The target was a DUF4352 domain-containing protein from Lacinutrix.

Target sequence: MKKLAILLFFITASVMAQKKEKIDRDQLYSYSENLEFTIYKIGRTRMTNRGNVNYVAEKGKRFISMMFQFKNNSSEKQIIDFANIQLVDKDQNLIKIDMVVKALKLTSKLNRYEQSLKGNKKRIFAVEFEIPIDKKEKISALKVKGKIIELVYK

Starting minibinder: DVLFVLSEGGVTAAFTIEDGDYELTIILKEGGKTYTRIVSLKGLTEDQVEELILKVDDVFQSEEIKTNEDKFDEIEKVAEEHAKEANKANAAAQ

None of these binders was made or tested, so every structure and binding effect below is a prediction.

The first trial combined S7N and I53W, and what happened to predicted binding was that it dropped sharply. The binder's I53, on its first helix, had rested against target L104 and I124, while S7, on its first strand, only grazed target T12 and K41. The variant could not be placed on the target with confidence, so its new contacts were unknown. Tryptophan is much bulkier than isoleucine and may have crowded that hydrophobic patch, though S7N could have contributed. The starting sequence remained the working design.

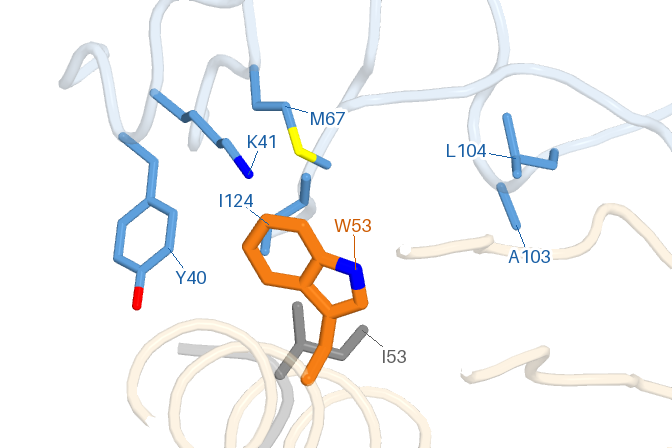
I53W near target M67, L104 and I124, with the old side chain in gray, the new one in orange and target residues in blue. Each close-up shows one of several predicted models, with close polar atoms joined by dashes; the text counts only contacts that most of the models share.

The next trial logged V49T and E63D, and predicted affinity for the target improved. Binder E63, in a loop, had only brushed target K22, whereas the shorter aspartate formed a salt bridge with it. On the first helix, threonine kept valine's contact with target L104, as suits a side chain of similar branched shape. Elsewhere, binder E50 lost its hydrogen bond to target Q69. The new salt bridge was a plausible source of the gain, although neither replacement was tried alone. Both entered the working design.

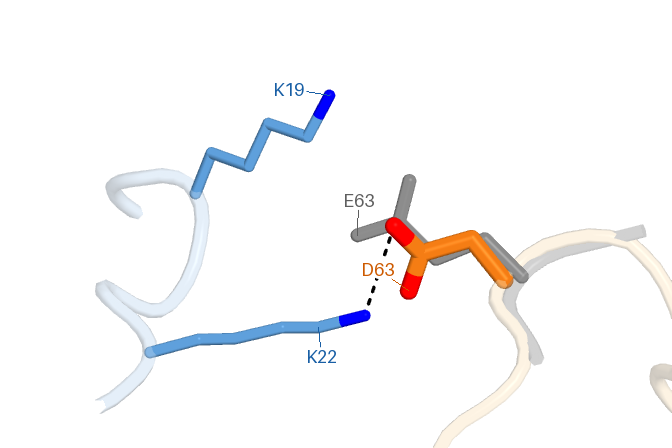
E63D with target K19 and K22.

The variant carrying I53W and Q61F was predicted to associate far less readily than the working design. Binder Q61, on the first helix, had hydrogen bonded through its backbone to target K22 and also bonded to the backbone of target Y40. No reliable complex emerged for the variant. Phenylalanine has no side-chain group to make such bonds, and tryptophan again threatened to crowd target L104 and I124. I53W had now appeared in two poor variants, which made it suspect without isolating it. Neither replacement was kept.

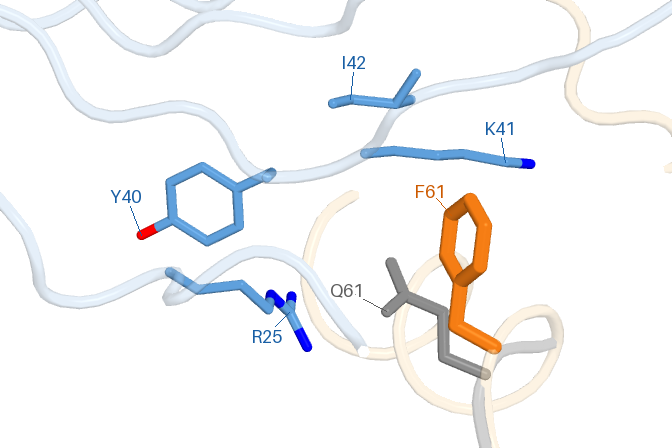
Q61F near target R25, Y40 and K41, with the variant laid onto the earlier design's pose.

With F4Y and Q61P, modelled binding went down steeply. The binder's F4, on the first strand, had lain among target M67, V101, A103, I124 and A126, all nonpolar. A tyrosine there would bring a hydroxyl into surroundings with little to offer it. Proline at 61 would remove glutamine's amide and could distort the helix where it bonded to target K22 and Y40. Either might explain the loss, but the variant's position was too uncertain to tell, and the pair was dropped.

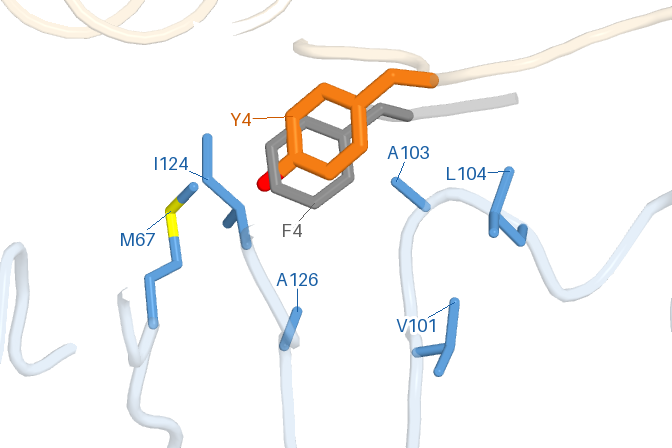
F4Y among target M67, V101, A103, I124 and A126.

Then came T16S and D57N, and predicted affinity improved greatly. Binder D57, on the first helix, had formed a salt bridge with target R25 while touching M67. Asparagine kept the M67 contact and exchanged the salt bridge for a hydrogen bond to the backbone of target Y40. Its amide is about the size of aspartate's carboxylate but can donate hydrogen bonds, and a neutral group may sit more comfortably beside methionine. Position 16, on the second strand, had no lasting target contact before or after. That made D57N the likelier cause, though the two were not separated. Both were carried forward.

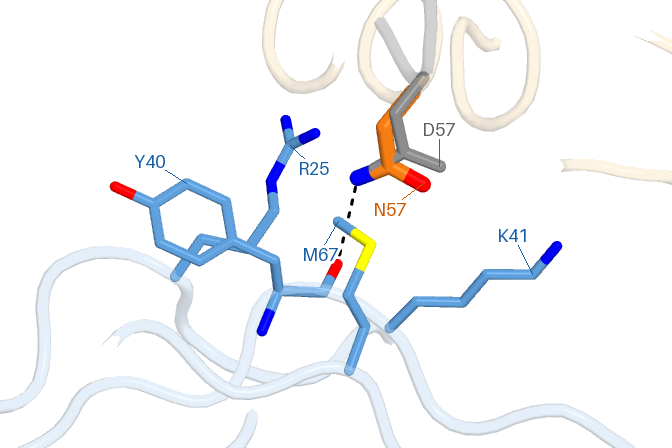
D57N with target R25, Y40, K41 and M67.

A variant with I17V and E50R was expected to bind much less readily than the working design. Binder E50, on the first helix, had lain against target L104, R123 and I124, forming a salt bridge with R123 and a hydrogen bond to the I124 backbone. Arginine would put a positive charge beside R123 and lose the carboxylate suited to both bonds. On the second strand, valine would shorten the binder side chain that had reached target L106. These explanations remained inferences, since the variant found no dependable placement, and the working design stood.

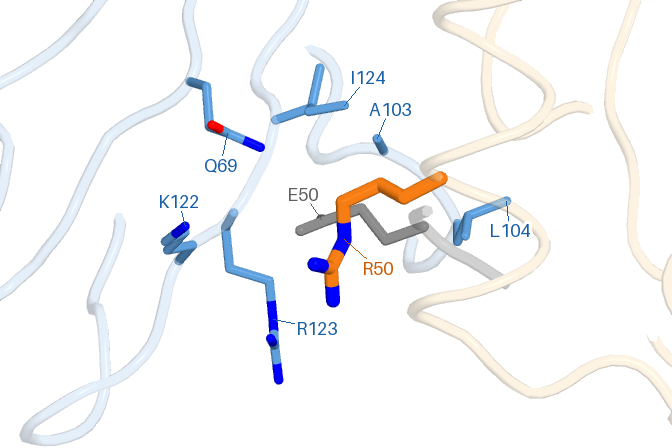
E50R near target L104, R123 and I124.

What happened to computed binding with D1H and D58A was that it went up. Binder D1, at the start of the first strand, had leaned on target L106, which histidine only skimmed. On the first helix, alanine gave up D58's salt bridge with target R25 and was left scarcely touching it. Meanwhile, binder I53 gained a contact with target M67. The lost contacts did not explain the improvement, though a small adjustment in hydrophobic packing might have. The R25 salt bridge, at least, appeared dispensable. Both replacements joined the working design.

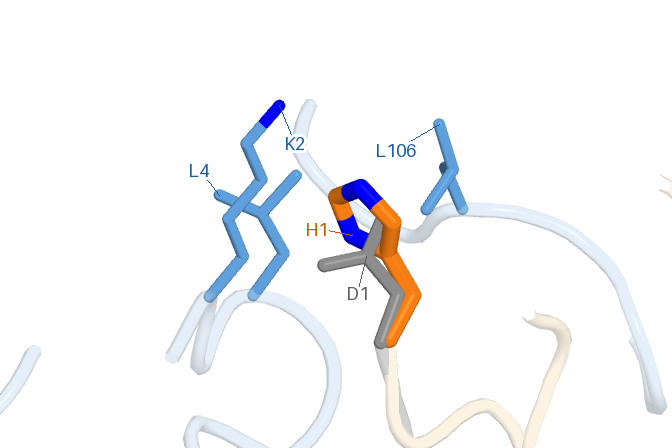
D1H near target K2, L4 and L106, with the old binder laid onto the new pose.

Next were H1Q and E50W, for which predicted affinity worsened severely. The binder's H1 had only a marginal contact with target L106 to lose, whereas E50 still held its bonds to target R123 and the I124 backbone. Tryptophan offers plenty of hydrophobic surface, but it cannot replace a carboxylate and needs much more room. I would suspect E50W first, with the caveat that the variant gave no trustworthy complex to inspect. Both were discarded.

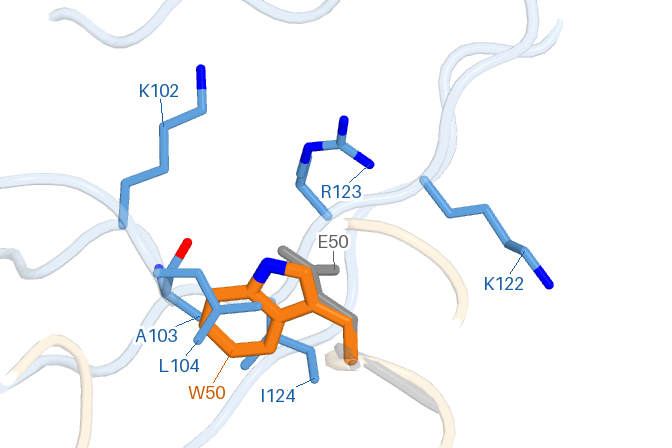
E50W near target L104, R123 and I124, with the variant laid onto the earlier design's pose.

The E50K and I53V variant was predicted to associate far more weakly than the working design. Lysine at binder position 50 would face target R123 with a like charge. Valine at 53 would trim a side chain that had spanned target M67, L104 and I124, perhaps leaving a gap. Again, the binding arrangement was unresolved. Taken with the tryptophan variants, this suggested that position 53 needed isoleucine's particular size, although each had carried a second replacement. The working design was unchanged.

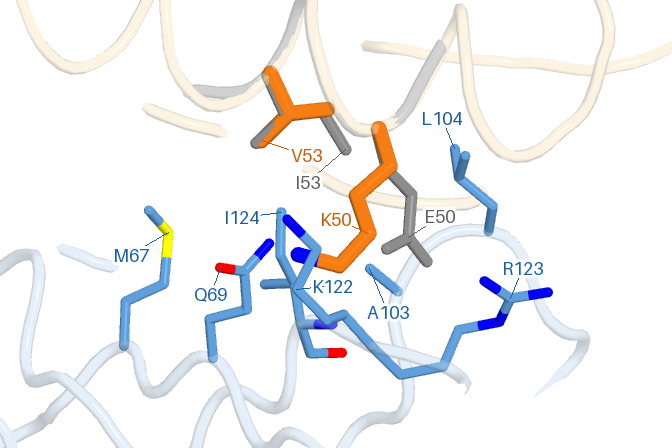
E50K and I53V near target M67, L104, R123 and I124, with the variant laid onto the earlier design's pose.

With F4L and N57Q, predicted binding fell a long way. Binder F4 had been nestled against target M67, A103 and A126, and leucine, though still hydrophobic, lacks its broad, flat ring. Glutamine would keep the amide of binder N57 but extend it by a carbon, possibly misaligning the bond to the target's Y40 backbone. With no credible placement for the variant, I could only infer that shape and reach mattered at one or both sites. Neither replacement was retained.

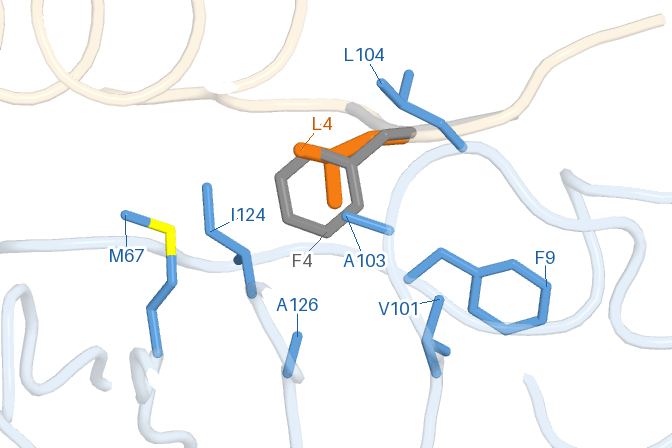
F4L near target M67, A103 and A126, with the variant laid onto the earlier design's pose.

The following trial logged L3H and N57S, and modelled affinity worsened greatly. The binder's L3, on the first strand, had sat against target L104 and L106, where the more polar histidine would probably be a poorer match. Serine at binder position 57 can hydrogen bond, but may have been too short to reach the target's Y40 backbone while touching M67. The variant could not be positioned reliably, and the loss could not be assigned to either replacement. Both were left behind.

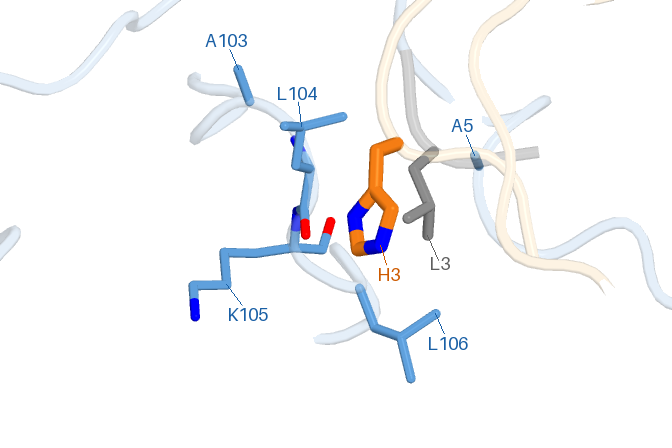
L3H near target L104, K105 and L106, with the variant laid onto the earlier design's pose.

The variant bearing T49Q and S62Y was expected to associate much less readily than the working design. Glutamine at binder position 49 still touched target L104, and tyrosine at loop position 62 only grazed target K22, as serine had. However, the binder shifted on the target. Its F4 and I53 both lost contact with target M67, and its E50 lost contact with L104. One or both larger side chains may have displaced the binder, loosening the hydrophobic center while their own contacts survived. The pair was not adopted.

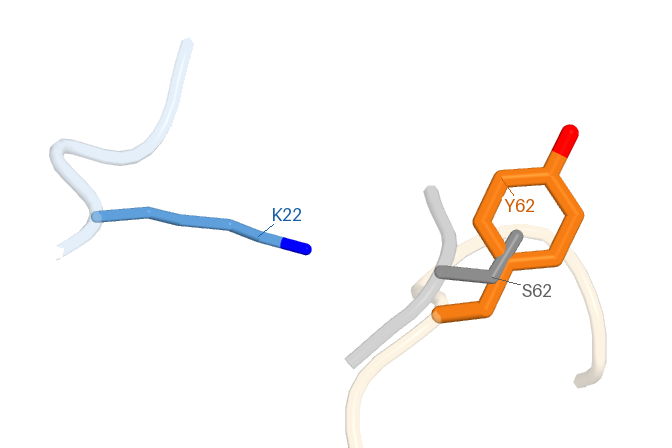
S62Y beside target K22.

What happened to predicted binding with E18K and K71L was that it stayed about the same. Binder position 18 lay on the second strand and 71 on the second helix, and neither made a persistent target contact before or after. A charge reversal and a switch to a hydrophobic side chain were apparently tolerated together away from the interface. The working design was kept as it was.

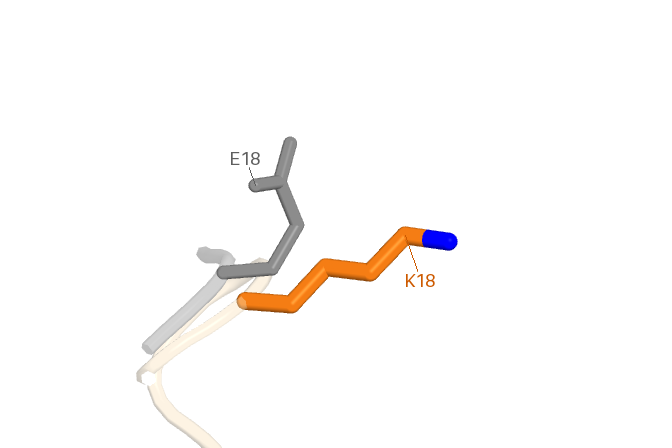
E18K, with no target residue close enough to be drawn.

For D47A and E50D, computed affinity worsened sharply. Binder D47, on the first helix, had formed salt bridges with target K121 and R123, which alanine cannot make. Aspartate at 50 preserved the negative charge, but its shorter reach might have compromised the bond to the target's I124 backbone and the contact with L104. No convincing complex was obtained. Every variant altering E50 had fared badly, consistent with a need for both length and charge, though D47A could also account for this result. Neither replacement went forward.

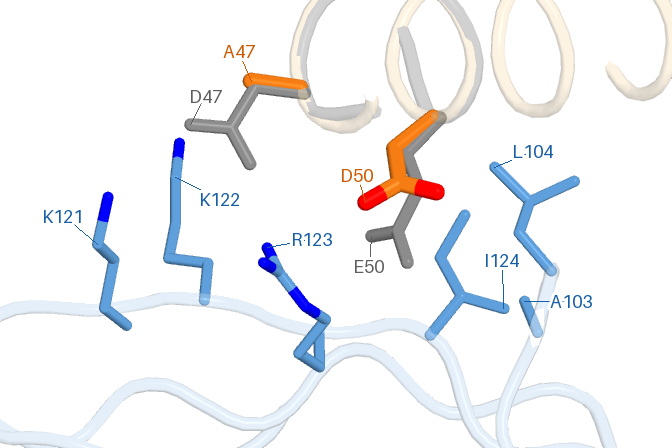
D47A and E50D near target K121, R123 and I124, with the variant laid onto the earlier design's pose.

The V5A and F60L variant was predicted to associate more readily than the working design. Binder position 5, on the first strand, and position 60, on the first helix, had no sustained target contact in either form. Both side chains became smaller while staying nonpolar, which might have altered the binder's own packing, but the contacts did not explain the gain. Both replacements were kept.

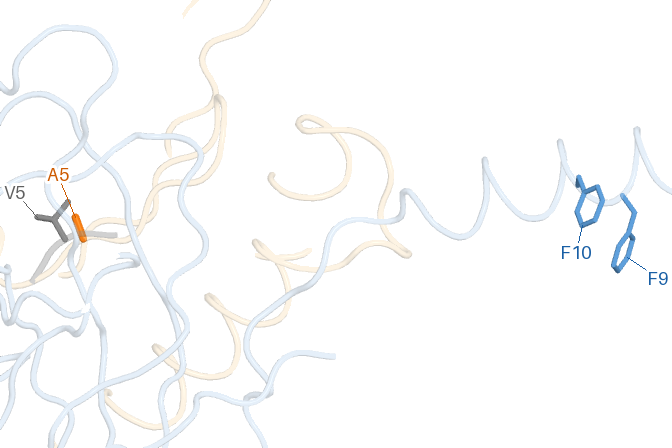
V5A with target F9 and F10.

That variant was the best overall, with a confidently modelled interface and far better predicted binding than the start. It carried D1H, V5A, T16S, V49T, D57N, D58A, F60L and E63D.

Final minibinder: HVLFALSEGGVTAAFSIEDGDYELTIILKEGGKTYTRIVSLKGLTEDQTEELILKVNAVLQSDEIKTNEDKFDEIEKVAEEHAKEANKANAAAQ

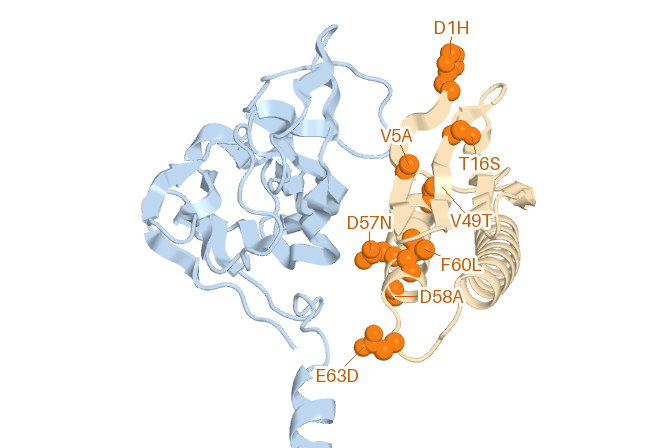
The whole final complex, with the target pale blue, the binder pale orange and the side chains that differ from the start as orange spheres.

For this target, the predictions favored a closely fitted hydrophobic center with polar contacts around it, although the paired replacements left each individual preference tentative. On the binder's first strand, that meant leucine at 3 against target L104 and L106, phenylalanine at 4 against M67, A103 and A126, and leucine at 6 against M67. On the helix, it meant a compact threonine at 49 against target L104, isoleucine at 53 across M67, L104 and I124, and leucine at 54 against Y40 and I124.

Acidic binder residues suited the target's basic edges: E46 paired with target K105 and R123, D47 with K121 and R123, E8 with K41, and D63 with K22. The target's backbone offered further anchors, at I124 for binder E50 and at Y40 for the amides of N57 and Q61. In the final model, E50 kept that backbone bond and still touched target R123, but without the salt bridge. Salt bridges to target R25 appeared unnecessary.

The predictions argued against positive or bulky residues at binder position 50, resizing I53 or N57, replacing Q61 with a nonpolar residue, making L3 or F4 more polar, shrinking F4, enlarging positions 49 and 62 together, and removing D47's charge while shortening E50.